Scientist: The target is an integral membrane protein from Pseudomonadota, and the sequence shown may be only one of its domains.
Target sequence: MFGMRKQPPIRTLVGEGTVIEGEIRFSEGLRIDGRVMGNVLALGDERNLLVIGEKASIAGRVKAGHVIVNGEVRGPLESDELLELQPKARIEGNVRYERLEMHQGAQVNGELRPLASEDKPALRLAANAVLSAVGHNTRAIPDRESQESP
Starting nanobody: QVQLVESGGGLVQAGDSLRVSCAGSGFTFSSSDMGWFRQAPGKEREFVASILNTGILIYADSVRGRFTISRDNAESMMYLQMNSLKPEDTAVYYCAAREGSYKIDVAASEYDYWGQGTQVTVSS
The structures are computed models, and every verdict on binding rests on a computed score for the interface, not on a measurement.

Scientist: Numbering runs sequentially along each chain. Round 1 makes Ile56Val/Glu110Asp in the starting design. What happens?

Colleague: The pair is predicted to be strongly deleterious, so the starting design remains the running best. Ile56, in CDR2, rests against the target's Thr12 and Phe26, while Glu110, in CDR3, has no steady target contact. The model no longer places the variant with confidence, so its new contacts can't be read. Both mutations only shorten a side chain by one carbon, and the old contacts don't explain so large a drop.

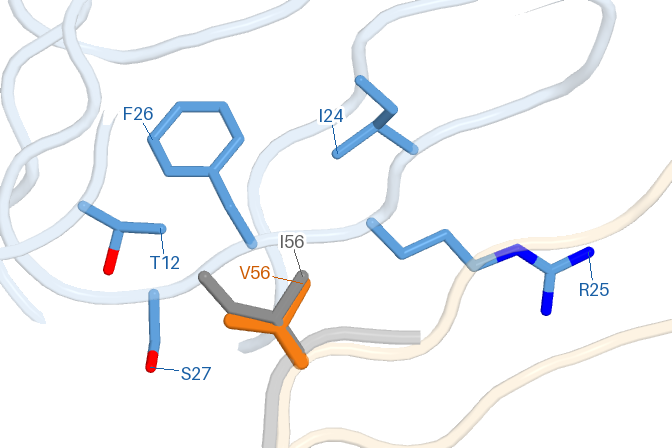
Close-up of Ile56Val, with the old side chain in gray, the new one in orange and target residues, including Thr12, Arg25 and Phe26, in blue; the variant is laid onto the earlier design's pose. These views use one predicted model apiece and draw its polar contacts as dashes; a bond that most other predictions lack is treated as absent in the text.

Scientist: Round 2 turns to CDR3, with Tyr102Ile/Asp105Ser. How does that compare?

Colleague: It is predicted to be beneficial and becomes the running best. Tyr102 packs on the target's Leu13 and shares a backbone-to-backbone hydrogen bond with it. Ile102 keeps that bond but packs on the target's Arg11 instead. Asp105 only grazes the target's Thr18 and Ile20, and Ser105 has no steady contact. Removing a negative charge from beside greasy Ile20 may help, but the two mutations arrive together, so neither can be credited alone.

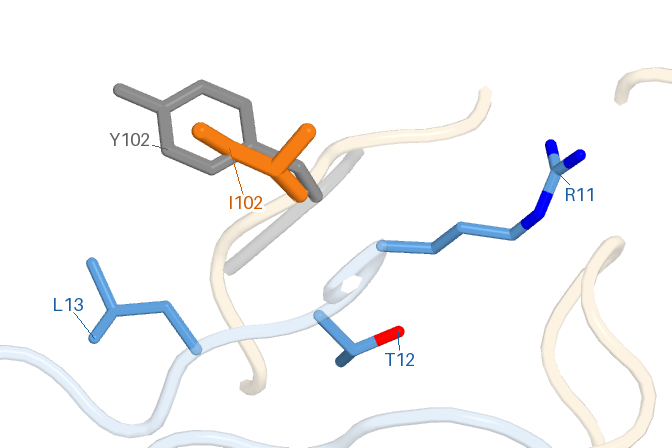
Close-up of Tyr102Ile, with the target's Arg11, Thr12 and Leu13.

Scientist: Round 3 puts Ile58Leu/Tyr59Arg/Val106Thr on that design. What is the effect?

Colleague: The predicted effect is strongly negative, and the round 2 design stays the running best. In CDR2, Ile58 packs on the target's Ile24, while Tyr59 packs on Arg25 and has a backbone hydrogen bond with Glu23. Val106, in CDR3, packs on the target's Ile20. None of these contacts can be traced in the variant, whose placement is uncertain. One likely contributor is Tyr59Arg, which sets a positive charge against the target's own positive Arg25.

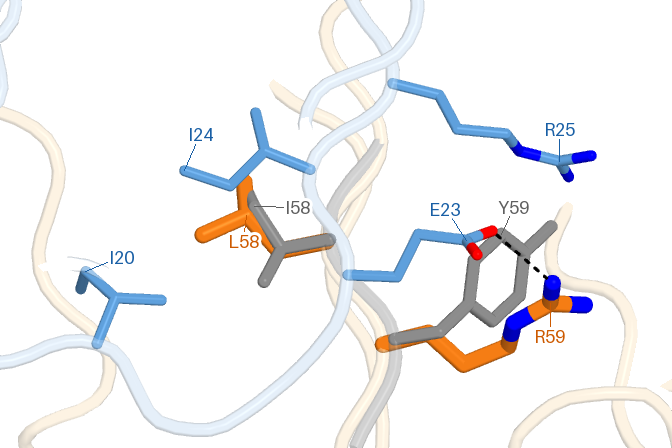
Close-up of Tyr59Arg and Ile58Leu, with the target's Ile20, Glu23, Ile24 and Arg25.

Scientist: Round 4 tries two methionines in CDR2, Leu52Met/Ile56Met. Where does it land?

Colleague: It is inferior by the score, plainly though not drastically, and is not carried forward. Leu52 only brushes the target's Thr12, and Met52 loses even that. Met56 actually touches more than Ile56 did: Thr12 and Phe26 as before, plus the target's Ile24 and Leu30. Elsewhere, Ile102 gains packing on Thr12 while Ile104 loses its packing on Ile24. The contacts don't account for the decline; more of them does not mean a better design.

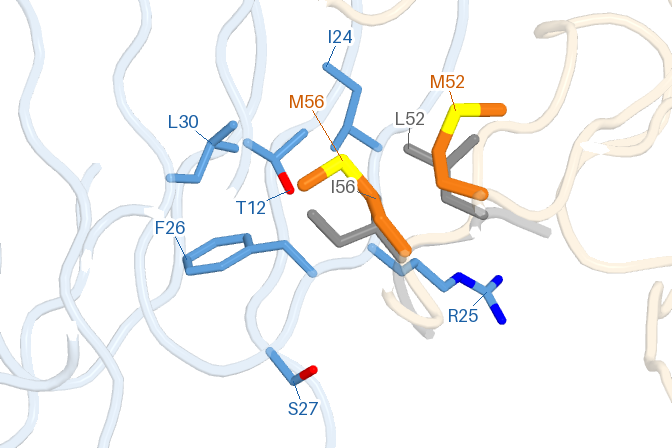
Close-up of Ile56Met and Leu52Met, with target residues including Thr12, Ile24, Phe26 and Leu30.

Scientist: Round 5 combines Gly55Phe/Ile58Arg in CDR2 with Ile102Tyr in CDR3. And the result?

Colleague: The trio is predicted to destabilize the complex severely, so the running best is unchanged. Gly55 lightly touches the target's Arg25 and Leu43, Ile58 packs on Ile24, and Ile102 holds its place at Arg11 and Leu13. No dependable placement replaces this. Ile58Arg is a reasonable suspect, since it brings a charge to a greasy contact. Ile102Tyr merely restores the starting residue, which makes it a less likely culprit.

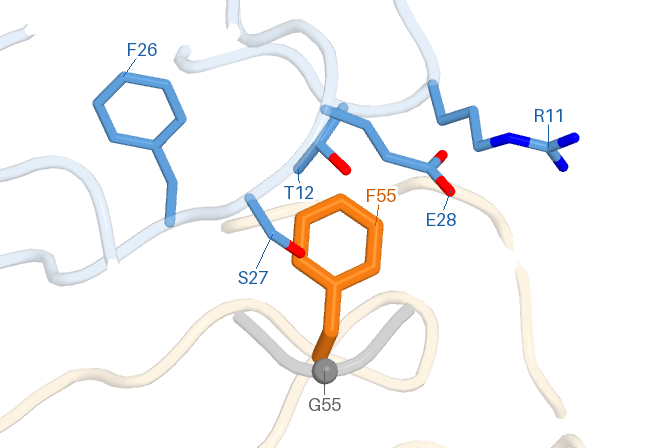
Close-up of Gly55Phe laid onto the earlier design's pose, with target residues including Arg11, Thr12, Phe26 and Glu28.

Scientist: Round 6 is Ile56Ala/Leu57Pro/Ile102Tyr. How does it fare?

Colleague: Damaging, by a wide margin, according to the prediction; the round 2 design still leads. Ile56 loses most of the side chain that met the target's Thr12 and Phe26. Its neighbour Leu57 has a backbone hydrogen bond with the target's Arg25, and proline there is a probable problem because it has no backbone N-H and stiffens the chain. The model is too unsure of the variant to show which contacts survive, and the three mutations can't be separated.

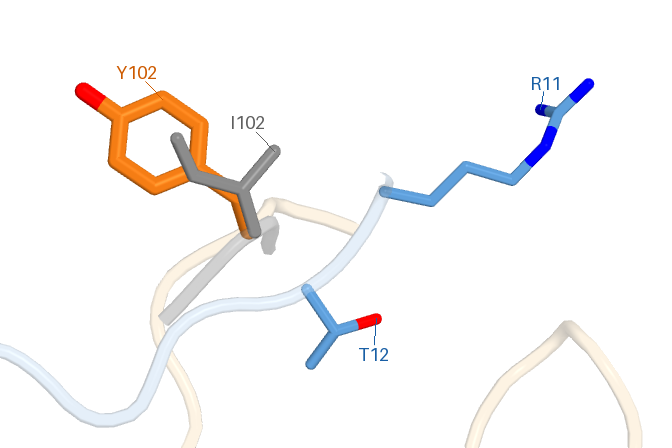
Close-up of Ile102Tyr laid onto the earlier design's pose, with the target's Arg11 and Thr12.

Scientist: Round 7 keeps to CDR2, with Leu52Tyr/Ile58Leu/Tyr59Leu. What does the score say?

Colleague: Far inferior, so nothing is carried forward. Before the change, Leu52 grazes the target's Thr12, Ile58 packs on Ile24, and Tyr59 pairs through its backbone with Glu23 while packing on Arg25. Afterwards the binding pose is unreliable. Leucine and isoleucine are equally greasy but differently shaped, so Ile58Leu may upset the fit, though the contacts can't confirm it.

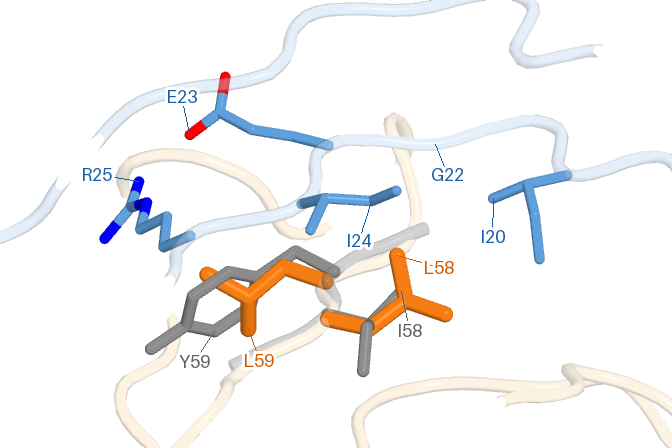
Close-up of Tyr59Leu and Ile58Leu, with target residues including Ile20, Glu23, Ile24 and Arg25.

Scientist: Round 8 spans both loops: Leu57Asp/Ile104Phe/Val106Ile. Does the running best change?

Colleague: No, this combination is predicted to be highly deleterious. Leu57 has its backbone bond with the target's Arg25. In CDR3, Ile104 packs on Thr12, Val14 and Ile24 and has a backbone bond with Leu13, while Val106 packs on Ile20. The variant can't be placed convincingly. Phenylalanine may simply be too large for the spot where Ile104 sits among those three target side chains.

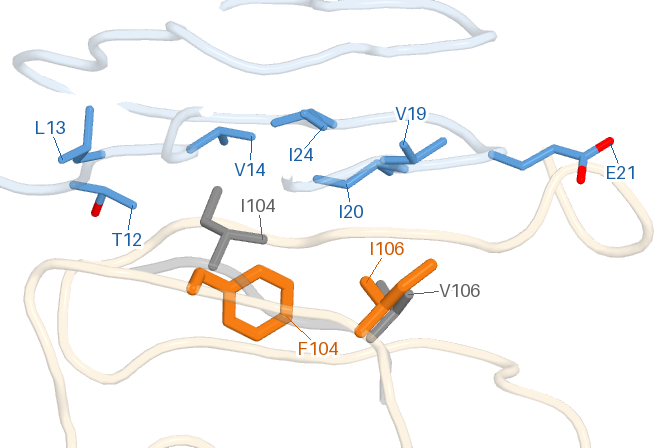
Close-up of Ile104Phe and Val106Ile, with target residues including Thr12, Leu13, Val14, Ile20 and Ile24.

Scientist: Round 9 is Ile58Arg/Lys103Phe. What is predicted?

Colleague: A strongly negative effect, leaving the running best where it was. Ile58 packs on the target's Ile24, and Lys103, in CDR3, lies along Leu13. The model commits to no clear position for either replacement. As in round 5, a charged arginine probably suits the greasy surface of Ile24 poorly, but Lys103Phe may share the blame.

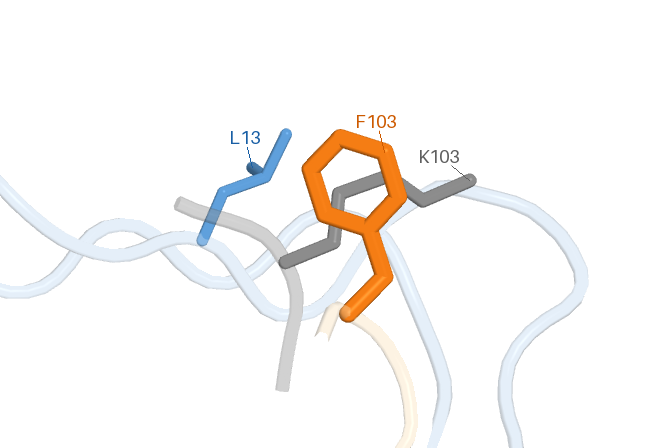
Close-up of Lys103Phe laid onto the earlier design's pose, with the target's Leu13.

Scientist: Round 10 makes Thr54Asp/Ile56Ser in CDR2. What follows?

Colleague: The complex is predicted to be heavily destabilized, and the mutations are dropped. Thr54 packs on the target's Arg11, and Ile56 on Thr12 and Phe26; neither contact can be followed into the variant. Small, polar serine is likely a poor partner for aromatic Phe26. Thr54Asp is harder to blame on charge, because aspartate and Arg11 should attract.

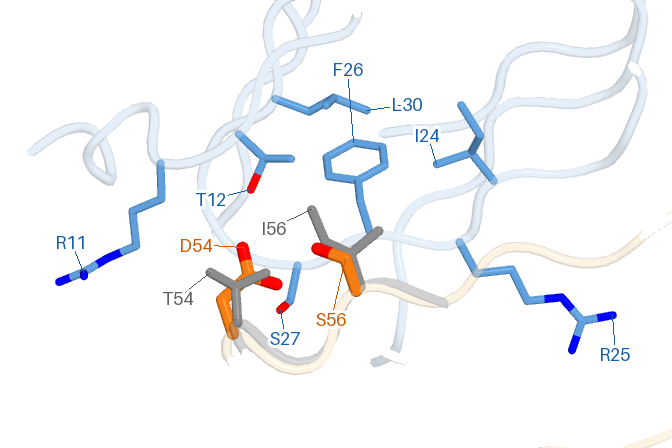
Close-up of Ile56Ser and Thr54Asp laid onto the earlier design's pose, with target residues including Arg11, Thr12, Arg25 and Phe26.

Scientist: Round 11 uses Thr54Asp again, now as Thr54Asp/Ile56Val/Ile102Asp. What is the verdict?

Colleague: Predicted to be very damaging, and not kept. Here the model shows a different binding pose, in which none of the three new side chains has a steady target contact. The packing of residues 54 and 102 on the target's Arg11, of 56 on Thr12 and Phe26, and the backbone bond between 102 and Leu13 are all gone. That describes the failure without saying which mutation causes it.

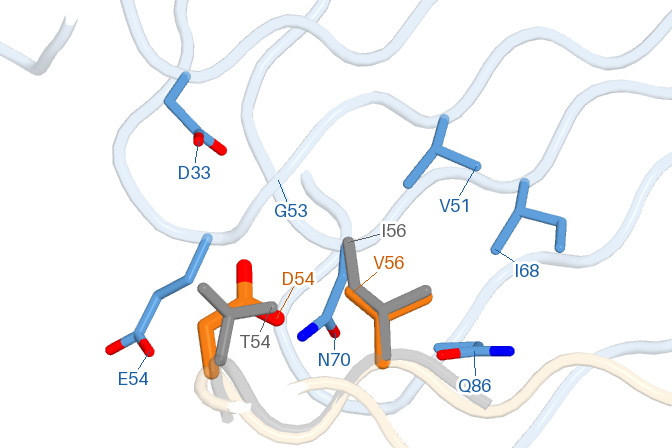
Close-up of Ile56Val and Thr54Asp, with the old binder laid onto the new pose and target residues including Asp33, Val51, Glu54 and Gln86.

Scientist: Round 12 is Tyr59Leu/Ile102Tyr/Lys103Arg. How does it rank?

Colleague: Superior by the score, and it becomes the running best. Leu59 keeps both the backbone bond with the target's Glu23 and the packing on Arg25. Tyr102 keeps the bond with Leu13 and now packs on Arg11, Thr12 and Leu13, while Arg103 stays on Leu13. Asp61, in the framework, gains a backbone bond with the target's Glu21, although Ile104 loses Ile24 and Val106 loses Ile20. The broad tyrosine ring may help by covering more surface, but round 2 improved while removing it, so the credit stays shared.

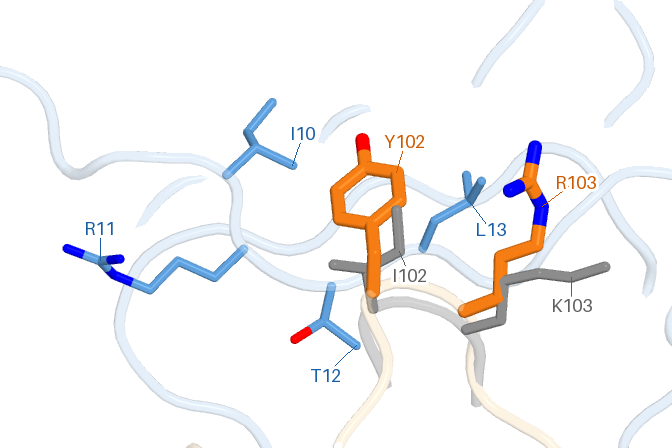
Close-up of Ile102Tyr and Lys103Arg, with the target's Ile10, Arg11, Thr12 and Leu13.

Scientist: On this new design, round 13 makes Leu52Ser/Leu57Asp/Val106Trp. What is the outcome?

Colleague: The trio is predicted to be severely deleterious, so the round 12 design stands. Leu52 barely meets the target's Thr12, and Val106 has only light contact with Val19 and Ile20. Leu57 matters more, packing on Arg25 as well as bonding to it through the backbone. No trustworthy pose emerges for the variant. Charge doesn't explain the loss, since aspartate should attract Arg25, and the contacts don't single out a cause.

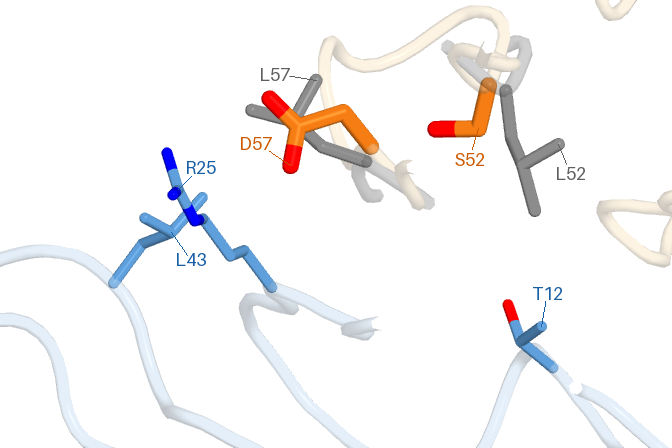
Close-up of Leu57Asp and Leu52Ser laid onto the earlier design's pose, with the target's Thr12, Arg25 and Leu43.

Scientist: Round 14 alters neighbours in CDR2, Thr54Tyr/Gly55Asp. What becomes of the complex?

Colleague: It is predicted to be greatly destabilized, and the mutations go no further. Thr54 lightly touches the target's Arg11, Thr12 and Ser27, and Gly55 touches Arg25 and Leu43. In the variant the pose shifts and neither position keeps a steady contact. Asp61 loses its bond with Glu21, and Tyr102 comes off Arg11 and Thr12. Both replacements are bulkier, so crowding is a plausible cause.

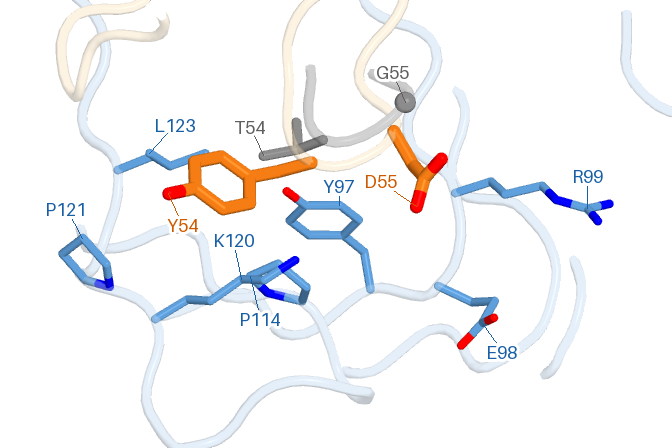
Close-up of Thr54Tyr and Gly55Asp, with the old binder laid onto the new pose and target residues including Tyr97, Arg99, Lys120 and Leu123.

Scientist: Round 15 introduces three valines, Ile56Val/Leu57Val/Ile104Val. How do they compare with the running best?

Colleague: They are predicted to be advantageous together, and this design takes the lead. Val56 still packs on the target's Thr12 and Phe26. Val57 keeps its backbone bond with Arg25 but not the side-chain packing. Val104 keeps its bond with Leu13 and packs on Leu13 and Val14, giving up Thr12. Meanwhile Thr54 gains a hydrogen bond to Thr12, and Ile58 packs on Ile20. Valine is smaller yet still greasy, which may let the loops settle closer, but no single change can be credited.

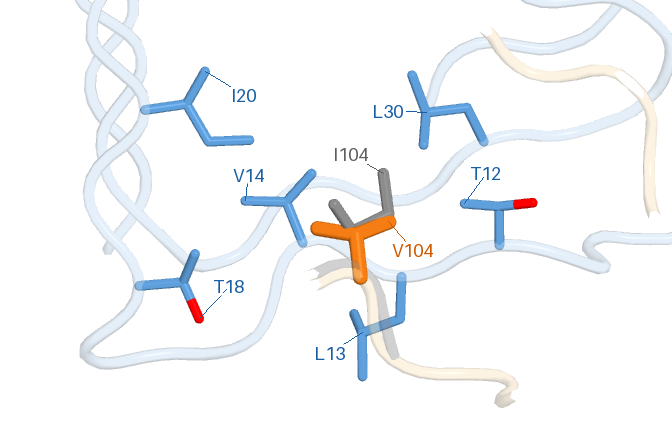
Close-up of Ile104Val, with target residues including Thr12, Leu13, Val14, Ile20 and Leu30.

Scientist: With no rounds left, which design is best overall, and how does it differ from the start?

Colleague: The round 15 design. It ranks far better than the start, and its interface is predicted with confidence. It carries Ile56Val/Leu57Val/Tyr59Leu/Lys103Arg/Ile104Val/Asp105Ser, with position 102 back to its original tyrosine.
Final nanobody: QVQLVESGGGLVQAGDSLRVSCAGSGFTFSSSDMGWFRQAPGKEREFVASILNTGVVILADSVRGRFTISRDNAESMMYLQMNSLKPEDTAVYYCAAREGSYRVSVAASEYDYWGQGTQVTVSS

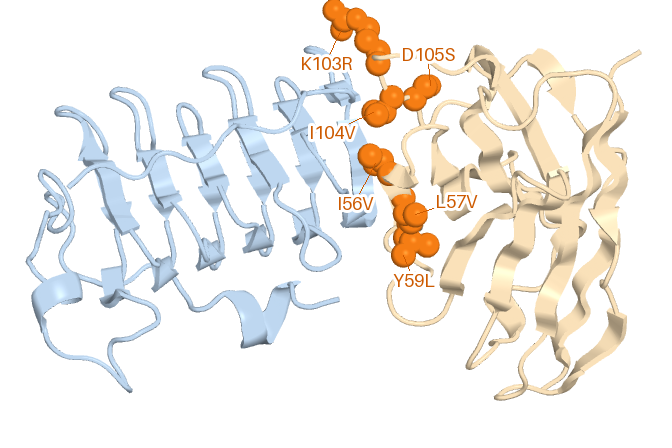
The whole final complex, with the target in pale blue, the binder in pale orange and the side chains that differ from the start as orange spheres.

Scientist: So what does this target want from a binder?

Colleague: The predictions favor two loops lying along its strands. In CDR2, the backbones of 57 and 59 bond with the target's Arg25 and Glu23, and framework Asp61 does the same with Glu21. In CDR3, 102 and 104 both bond with Leu13. Framework Arg64 sits by Glu23, a sensible match of opposite charges, though no round tests it.

Scientist: Which side chains belong at those positions?

Colleague: Compact, greasy ones at 56, 57 and 104, where isoleucine or leucine serves early and valine serves in the final design. Position 58 favors isoleucine; leucine and arginine each appear in two heavy losses, always in company. Leucine works at 59 in round 12, despite the failed combination in round 7. Position 102 accepts tyrosine or isoleucine, and 103 a long, positive side chain lying on Leu13. Threonine at 54 and glycine at 55 are the safe choices.

Scientist: And what should be avoided?

Colleague: Aspartate at 54, 55, 57 or 102, proline at 57, arginine at 58 or 59, and phenylalanine at 55, 103 or 104. Alanine, serine and methionine at 56 also go with losses. Every one of these was tried alongside other mutations, so they are warnings, not proofs. Ile56Val shows why: it sits in two heavy losses and in the best design. Val106 is a puzzle, since threonine, isoleucine and tryptophan there all accompany heavy losses, yet it makes no notable contact in the final model. Leaving it alone is the cautious choice.